The target is the sulfur reduction protein DsrE, a bacterial protein of which this sequence may be a single domain: MDKTLAFIITKDKHINYIVGLVSAAAKKNYDIKIFIMDRGVFLTENDKFISIIKKNNIGNVSVCEYSCNVNGVSSRTKEFNYASQFENAKMINKLKKHDRIVLF
The binder is an antibody Fv, and its starting heavy-chain and light-chain variable domains are: VH: EVQLVQSGAEVKEPGSSVKVSCKASGGTFGTSFISWVRQAPGQGLEWMGVIIPRYNAANYAQKFQGRVTITADESTTTVYMELSSLRSDDTALYYCARQTLKPVSPSFGVIILDPWGQGTLVTVSS VL: AIRMTQSPSSLSASVGDRVTITCRASQSIYRYLNWYQQKPGKAPKVLIYGASSLQSGVPSRFSGSGSGTDFTLTISRLQPEDFATYYCQQMTLTGASFGGGTKVEIK

Co-folded model of the target and the binder:
Amino acid sequence: MDKTLAFIITKDKHINYIVGLVSAAAKKNYDIKIFIMDRGVFLTENDKFISIIKKNNIGNVSVCEYSCNVNGVSSRTKEFNYASQFENAKMINKLKKHDRIVLF
Amino acid sequence: EVQLVQSGAEVKEPGSSVKVSCKASGGTFGTSFISWVRQAPGQGLEWMGVIIPRYNAANYAQKFQGRVTITADESTTTVYMELSSLRSDDTALYYCARQTLKPVSPSFGVIILDPWGQGTLVTVSS
Amino acid sequence: AIRMTQSPSSLSASVGDRVTITCRASQSIYRYLNWYQQKPGKAPKVLIYGASSLQSGVPSRFSGSGSGTDFTLTISRLQPEDFATYYCQQMTLTGASFGGGTKVEIK
Repeated sequence: MDKTLAFIITKDKHINYIVGLVSAAAKKNYDIKIFIMDRGVFLTENDKFISIIKKNNIGNVSVCEYSCNVNGVSSRTKEFNYASQFENAKMINKLKKHDRIVLF
Repeated sequence: EVQLVQSGAEVKEPGSSVKVSCKASGGTFGTSFISWVRQAPGQGLEWMGVIIPRYNAANYAQKFQGRVTITADESTTTVYMELSSLRSDDTALYYCARQTLKPVSPSFGVIILDPWGQGTLVTVSS
Repeated sequence: AIRMTQSPSSLSASVGDRVTITCRASQSIYRYLNWYQQKPGKAPKVLIYGASSLQSGVPSRFSGSGSGTDFTLTISRLQPEDFATYYCQQMTLTGASFGGGTKVEIK
């Protein structure tokens, strides 16, 4: 019924697969929420990923600021919400029972 | 108040697999992150992986990737850790623990492991 | 992955002594550092979270300090029940690293 699909991205592997899956989900009218942490923060510098977020008007992309700092990712993209590890944990904990999560 | 109760000790042959259970009681199960941590005799703590039980969404430490599988059964409020291709240096006490969000200030908080299960001794004999 | 290095690996001290344990992260982890106590035959329990915040029920003789890469756990007046192994930990939602531990023995 609800088409909420959350992506938790923790690794910088398989970037093309992640971009493809997010793009496909957007075309199927999923309500998409993306949480990026750990080494996954390198996606925030990936032009393919940024382009798919912009093209599909995906408004719920939350990036762990701690992970950015630890991994040396200093750039900031205005489309993304850069939040503390604590704030990101709170948002993930508010996902509903019927929501779906894919973890990379 | 959450409690985590683990399955009993096991003795295993090299090359086999072990599946340890961790049953949660009291409090909310499905959305609580559950970590697995092991401790070899006389050694330190080693994080193995984590699961979000409701979604069966798991992440593993690179050292264990390919050998460890963490799953959950929400109907029994139980998490399982399975370690395959056992060898003697897998002899250890295996703990499950709940990840708890601890605020420090209005804009800062951390994640701790609390509570812990009692531990499950897995012995891999030669 | 972030490597956590504890010193010393073990120490012996008398009741009443001030004990200091250090933890160094391989890169800055800001204040995302926890300390755990583990007694023989028991699961670990958290003492300090966020580098310096005292967990409820933990005696005030325990304190933590530091940020960035260098962190310290201090026991101001060692008691017999403080015989244990102490671990520092860096943790995210999806991963964790523990230090190697410091065994504190009471003379």

Antibody residues are numbered sequentially along each chain as shown, not by an antibody numbering scheme. The site has three parts. One is helical: Y66, S67, N69 and V70 on one stretch, and Q85, F86, N88, A89, I92 and N93 on another. The second is a strand surface formed by I8, I101 and L103. The third is a set of loops carrying T10, K11, M37, D38, S84, L95, K96, K97 and D99. It is a mixed surface, with greasy patches beside polar and charged groups.

In the starting design, heavy-chain F33 sits against target I92, while Y55, A57 and N59 cover the strands and the lysine-bearing loop. Heavy-chain L101 and P103 meet F86. The light chain covers Y66 and V70 with its first loop, and reaches M37, D38 and Q85 with its third. The structures and the outcomes below all come from computation; no experiment has yet tested any of them.

The starting design is the first reference. Trial 1 makes one heavy-chain substitution, K102→M, in the third loop. The variant passes to comparison with its predicted affinity flagged as flat, about level with the reference. K102 lies near target F86 without settling against it, and M102 does the same. Exchanging a charged chain for a greasy one probably matters little where neither makes firm contact. The reference stays as it is.

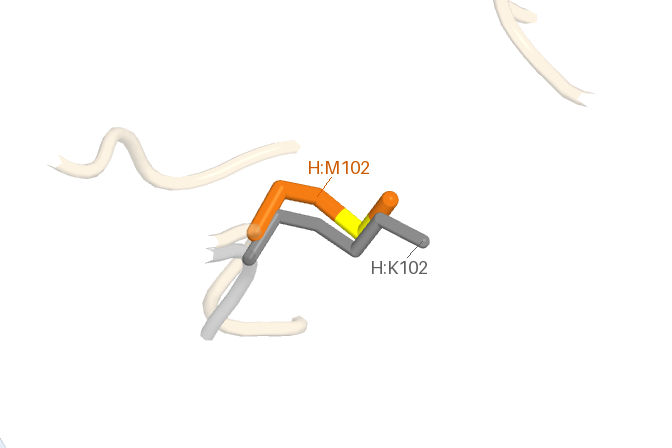
Heavy-chain K102→M in close-up, old side chain gray and new one orange, with no target residue (blue) close enough to be drawn. Dashes in these pictures mark polar contacts in a single prediction; a bond that most other predictions lack is treated as absent in the text.

Trial 2 pairs two light-chain substitutions, S28→T in the first loop and L93→Y in the third. For this pair, predicted binding to the target is far lower than the reference's, so neither is kept. S28 sits loosely near V70, while L93 packs against M37 and A89. In the variant the model places neither new side chain with confidence. Tyrosine is bulkier than leucine and carries a polar hydroxyl, which may suit the pocket at L93 poorly, but the pair does not show which change does the harm.

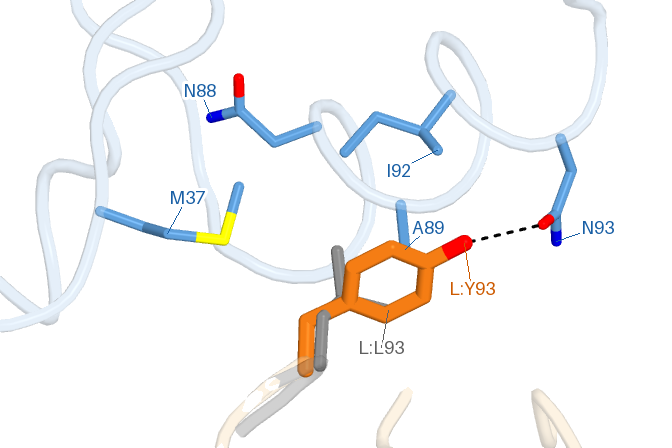
Light-chain L93→Y, with target residues M37, N88, A89, I92 and N93.

Trial 3 substitutes heavy-chain S107→R, again in the third loop. Relative to the reference, predicted binding persists essentially unchanged, and the reference stands. S107 lies near target S84 with little contact. R107 forms a salt bridge with E87, a sensible match of opposite charges, yet the computed gain is nil. The cost of drawing two charged groups out of water may offset the attraction.

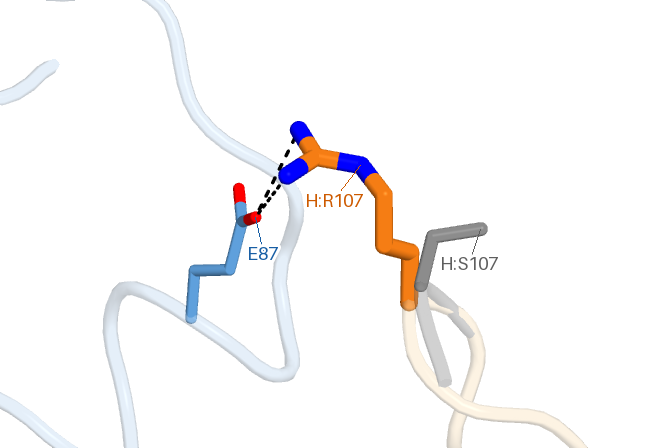
Heavy-chain S107→R, with target residue E87.

Trial 4 changes two light-chain positions, Y32→I in the first loop and G95→S in the third. As long as both are present, the binder is predicted to outbind the reference, and the pair is carried forward. Y32 packs on Y66 and Q85; I32 keeps only Y66. G95 merely sits near D38, whereas S95 hydrogen-bonds to it. T92 also loses its packing on Q85. The new polar contact with an acidic residue may be what helps, though the two substitutions are not separated here.

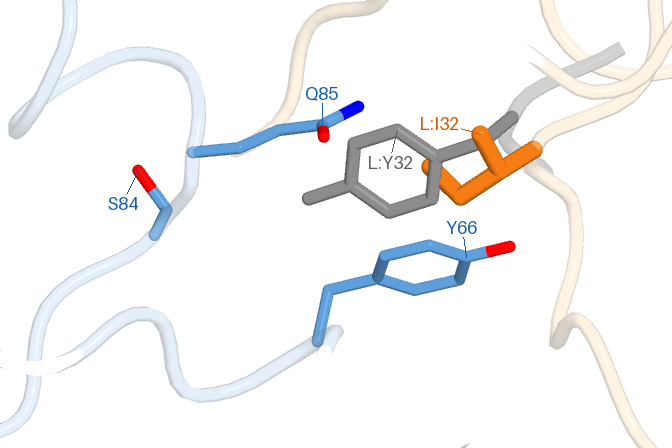
Light-chain Y32→I, with target residues Y66, S84 and Q85.

Trial 5 substitutes heavy-chain V110→I, near the end of the third loop. It is again binding to the target that is assessed, and the variant is predicted to bind more strongly than the reference, so I110 joins I32 and S95. Neither V110 nor I110 has a steady contact with the target. Elsewhere, light-chain T92 regains Q85 and L93 adds N88, while I29 loses its packing on Y66 and M91 loses a backbone hydrogen bond to Q85. The extra carbon might help the loop pack within the antibody, but the contacts do not settle the matter.

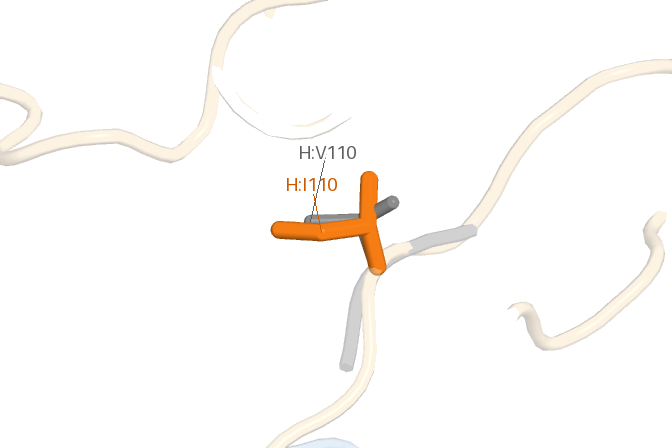
Heavy-chain V110→I, with no target residue close enough to be drawn.

Trial 6 combines heavy-chain T31→A, in the first loop, with light-chain M91→N, in the third. So here is how this pair comes out: it is predicted to bind the target better than the reference, and both substitutions are kept. T31 only approaches N93, while A31 packs on it. M91 lies loosely by Q85, and N91 lies just as loosely by Y66 and Q85. Light-chain T92 now also packs on D38. A smaller side chain at 31 may allow a closer approach to N93, but the credit cannot be divided between the two.

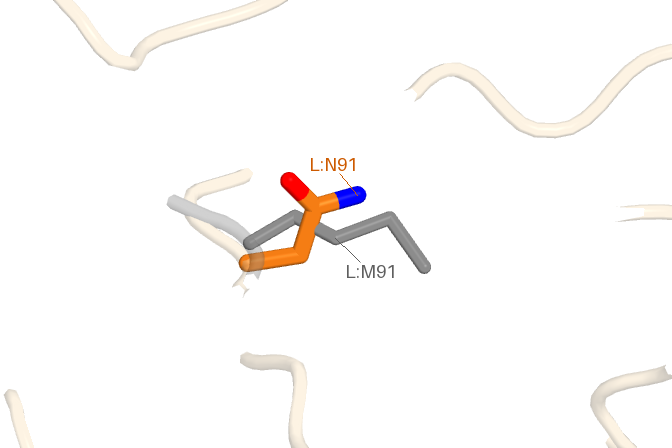
Light-chain M91→N, with no target residue close enough to be drawn.

Trial 7 joins heavy-chain A57→W, in the second loop, to light-chain I32→S. The affinity flag points down, with predicted binding far weaker than the reference, which is retained. A57 is a small residue tucked against I101 and L103, and I32 packs on Y66. The model finds no reliable placement for either replacement. Tryptophan is much larger than alanine and may not fit against the strands, while serine offers Y66 far less greasy surface. The trial cannot say how much each contributes.

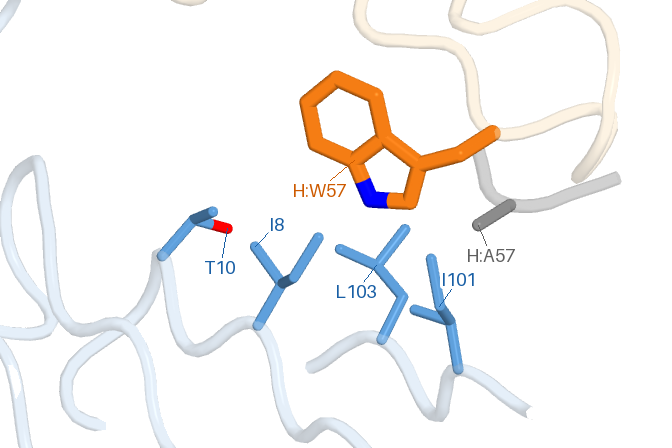
Heavy-chain A57→W, with target residues I8, T10, I101 and L103.

Trial 8 pairs heavy-chain I52→F, in the second loop, with light-chain L93→T. For this pair, predicted binding is far lower, and the reference is unchanged. I52 lies near I8 and I101 without packing firmly; L93 rests on M37 and A89. Both new side chains are left without a dependable position. Threonine is smaller and more polar than leucine, so it probably fills the M37 and A89 patch less well, but the phenylalanine could be equally to blame.

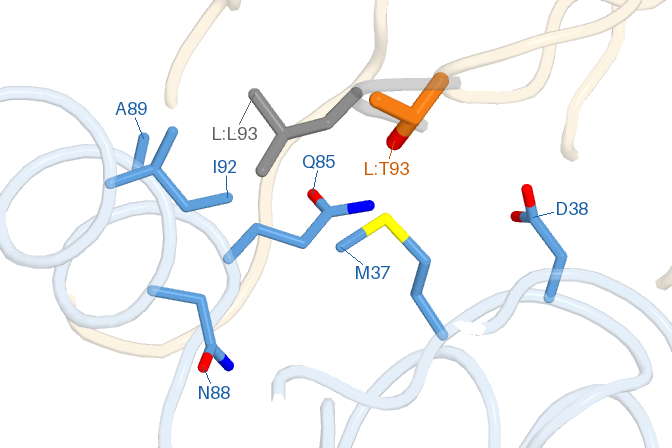
Light-chain L93→T, with target residues M37, D38, Q85, N88, A89 and I92.

Trial 9 substitutes heavy-chain N59→V, in the second loop, and returns light-chain I32 to Y. Relative to the reference, predicted binding deteriorates, and neither is kept. N59 hydrogen-bonds to T10 and K11 and packs on L103; V59 keeps only L103. Y32 packs on both Y66 and Q85, and heavy-chain I111 gains Q85, but A31 loses N93. Valine's side chain cannot hydrogen-bond, so the lost polar contacts are a likely part of the cost, though Y32 may share in it.

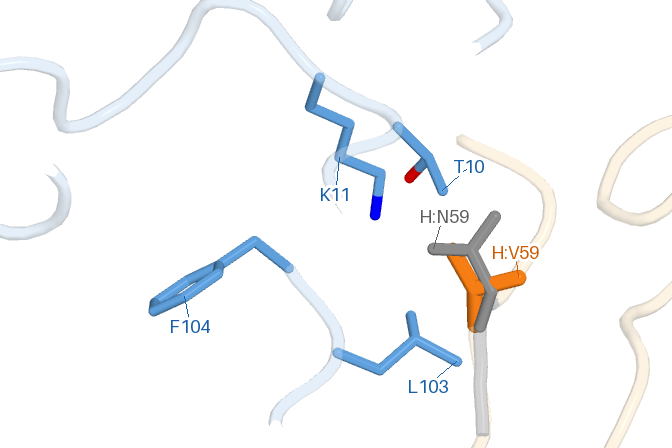
Heavy-chain N59→V, with target residues T10, K11, L103 and F104.

Trial 10 makes a single heavy-chain substitution in the third loop, L101→G. As long as it is present, the binder is predicted to underperform the reference by a wide margin, and L101 stays. L101 packs on F86 and A89. Glycine has no side chain to fill that space, and G101 only hovers near F86. Because this change stands alone, the loss of greasy contact is a reasonable explanation.

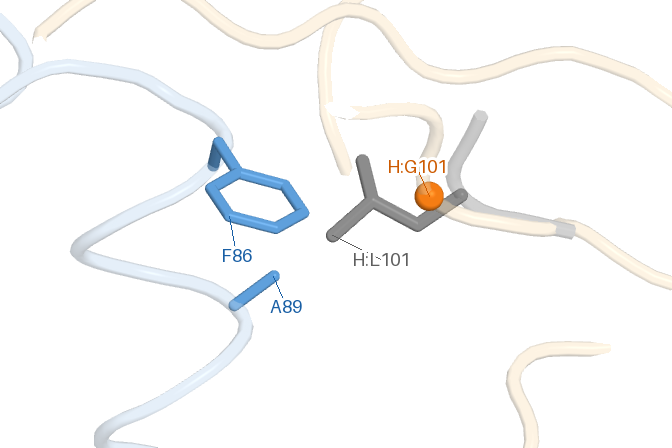
Heavy-chain L101→G, with target residues F86 and A89.

Trial 11 substitutes light-chain S95→H. The variant is predicted to bind less strongly than the reference, so S95 remains. S95 hydrogen-bonds to D38; H95 sits near the same residue without that bond, and neighboring T92 loses its packing on D38. The bulkier histidine ring may not fit beside D38 as neatly as the small hydroxyl side chain.

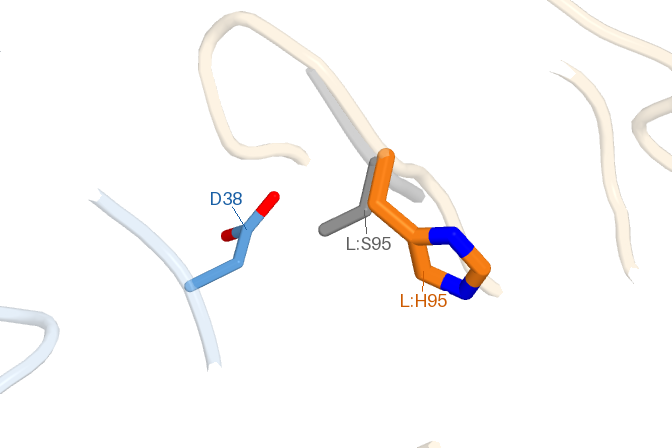
Light-chain S95→H, with target residue D38.

Trial 12 substitutes heavy-chain G109→P, late in the third loop. The upshot is that it is predicted to bind the target far worse, and G109 is retained. G109 barely meets F86, and P109 packs on it. Light-chain I29 gains a backbone hydrogen bond to Y66 and Y30 gains packing on V70, but I2 loses V70, T92 loses its packing on D38, and S95 loses its hydrogen bond there. Proline is rigid where glycine is flexible, so the loop may pay for the local contact in strain.

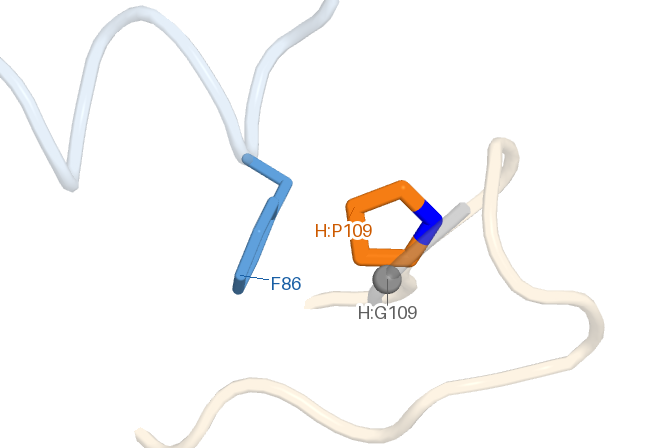
Heavy-chain G109→P, with target residue F86.

Trial 13 makes two heavy-chain substitutions in the same loop, L101→I and G109→K. The affinity flag is down, predicted binding is worse, and the reference holds. L101 covers F86 and A89, while I101 keeps F86 alone. K109 packs on F86, which G109 barely meets. Isoleucine is as greasy as leucine but branched differently, which may explain the lost A89 contact; the lysine's share is unknown.

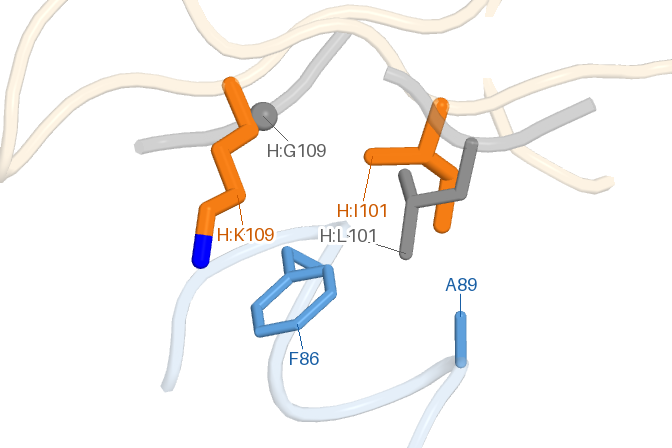
Heavy-chain L101→I and G109→K, with target residues F86 and A89.

Trial 14 pairs light-chain I29→Y, in the first loop, with light-chain T92→D, in the third. For this pair, predicted binding is far lower, and both original residues stay. I29 packs on Y66. T92 hydrogen-bonds to D38 and packs on D38, Y66 and Q85. Neither new side chain is confidently placed. An aspartate facing D38 probably brings two negative charges together, although I29→Y may add to the damage.

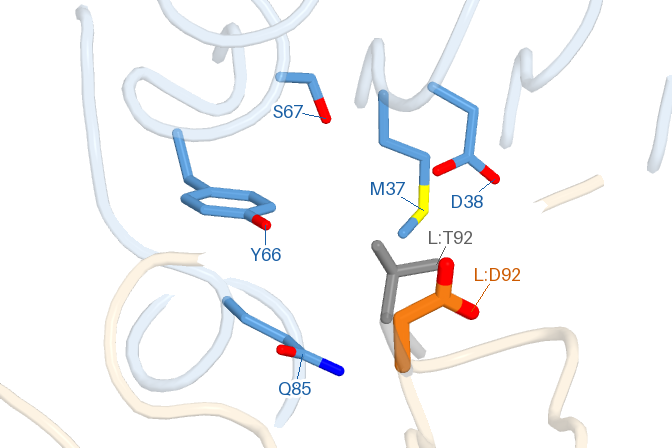
Light-chain T92→D, with target residues M37, D38, Y66, S67 and Q85.

Trial 15 tests the second of those positions alone, with light-chain T92→Y. Relative to the reference, predicted binding deteriorates severely, and T92 stays. The threonine holds D38 by a hydrogen bond while touching Y66 and Q85; the tyrosine has no trustworthy position. Its large ring is probably too big for a space that suits a small side chain.

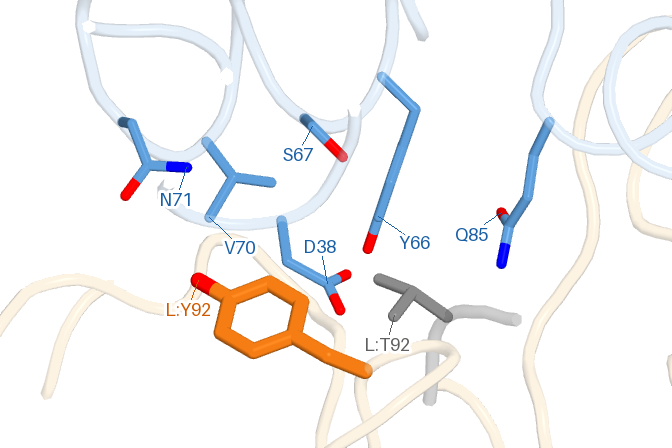
Light-chain T92→Y, with target residues D38, Y66, S67, V70, N71 and Q85.

Trial 16 makes two heavy-chain substitutions in the second loop, R54→M and A58→S. As long as they are present, the binder is predicted to track the reference closely, so the reference is not replaced. R54 lies loosely by L95 and K97, and M54 packs on K97. A58 and S58 both stay on the fringe of L103. Removing a positive charge beside a lysine might be expected to help, but no net benefit appears.

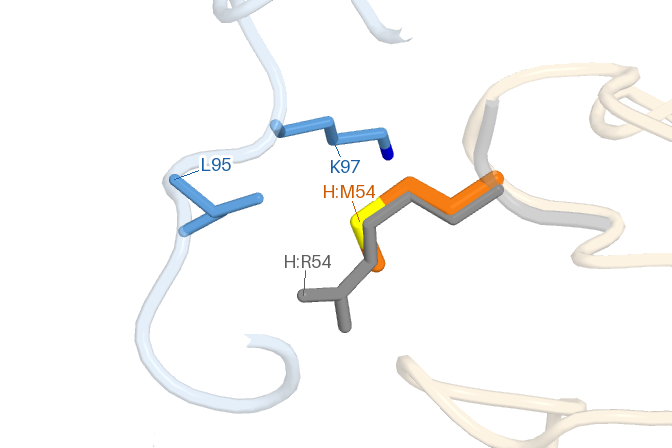
Heavy-chain R54→M, with target residues L95 and K97.

Trial 17 joins heavy-chain L101→P to light-chain N91→Y. The variant is predicted to bind far less strongly than the reference, and neither substitution is kept. P101 keeps F86 but loses A89. Y91 and L93 each gain a backbone hydrogen bond to Q85, while heavy-chain N59 loses its bond to T10 and light-chain S95 loses its bond to D38. Proline is smaller and stiffer than leucine and probably fills the greasy patch less well, though Y91 may also contribute.

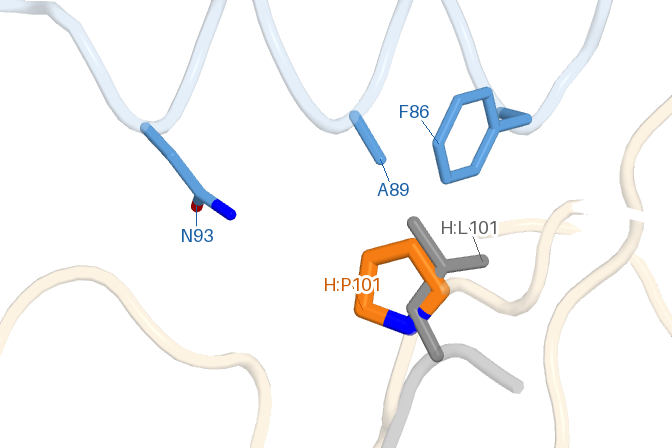
Heavy-chain L101→P, with target residues F86, A89 and N93.

The overall best is therefore the design from trial 6, carrying heavy-chain T31→A and V110→I with light-chain Y32→I, M91→N and G95→S. It is predicted to bind far better than the starting design, and its heavy and light chains are: VH: EVQLVQSGAEVKEPGSSVKVSCKASGGTFGASFISWVRQAPGQGLEWMGVIIPRYNAANYAQKFQGRVTITADESTTTVYMELSSLRSDDTALYYCARQTLKPVSPSFGIIILDPWGQGTLVTVSS VL: AIRMTQSPSSLSASVGDRVTITCRASQSIYRILNWYQQKPGKAPKVLIYGASSLQSGVPSRFSGSGSGTDFTLTISRLQPEDFATYYCQQNTLTSASFGGGTKVEIK

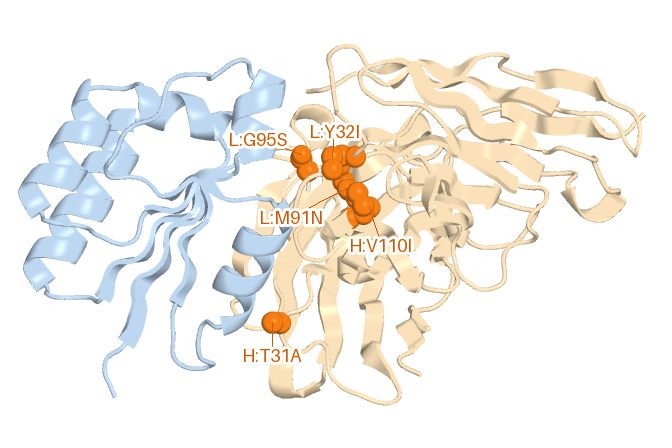
The whole final complex, target pale blue and binder pale orange, with the side chains that differ from the start as orange spheres.

What this target wants, as far as the predictions favor anything, is a close greasy fit framed by a few well-placed polar contacts. The clearest greasy anchor is heavy-chain L101 against F86 and A89: glycine alone is heavily penalized, and isoleucine and proline also fare worse, each in a pair. Touching F86 is not enough by itself, as G109→P shows; glycine is the safer choice at 109.

Around D38, the predictions favor small hydroxyl side chains. Light-chain T92 should stay, since tyrosine alone costs a great deal and aspartate fails in a pair. Serine at light-chain 95 is preferred to histidine, and its arrival in place of glycine coincides with a gain. Light-chain L93, over M37 and A89, is best left as leucine, with the caution that both replacements were tried alongside another change.

Other positions carry more doubt. Heavy-chain N59 offers polar contacts to T10 and K11 that valine cannot replace, and A57 probably needs to stay small against I101 and L103. Isoleucine at light-chain 32 appears in the best design, and both serine and tyrosine there accompany losses, but never alone. Alanine at heavy-chain 31 and asparagine at light-chain 91 are favored only as a pair. Heavy-chain V110→I helps by itself without touching the target, a reminder that contacts do not explain everything.

At the edges, heavy-chain 102 and 107 tolerate change with little predicted effect, as do 54 and 58 together; even a new salt bridge to E87 earns nothing. The predictions favor protecting the central contacts over adding charge at the rim, and avoiding bulk, negative charge near D38, and proline in the heavy chain's third loop at 101 or 109.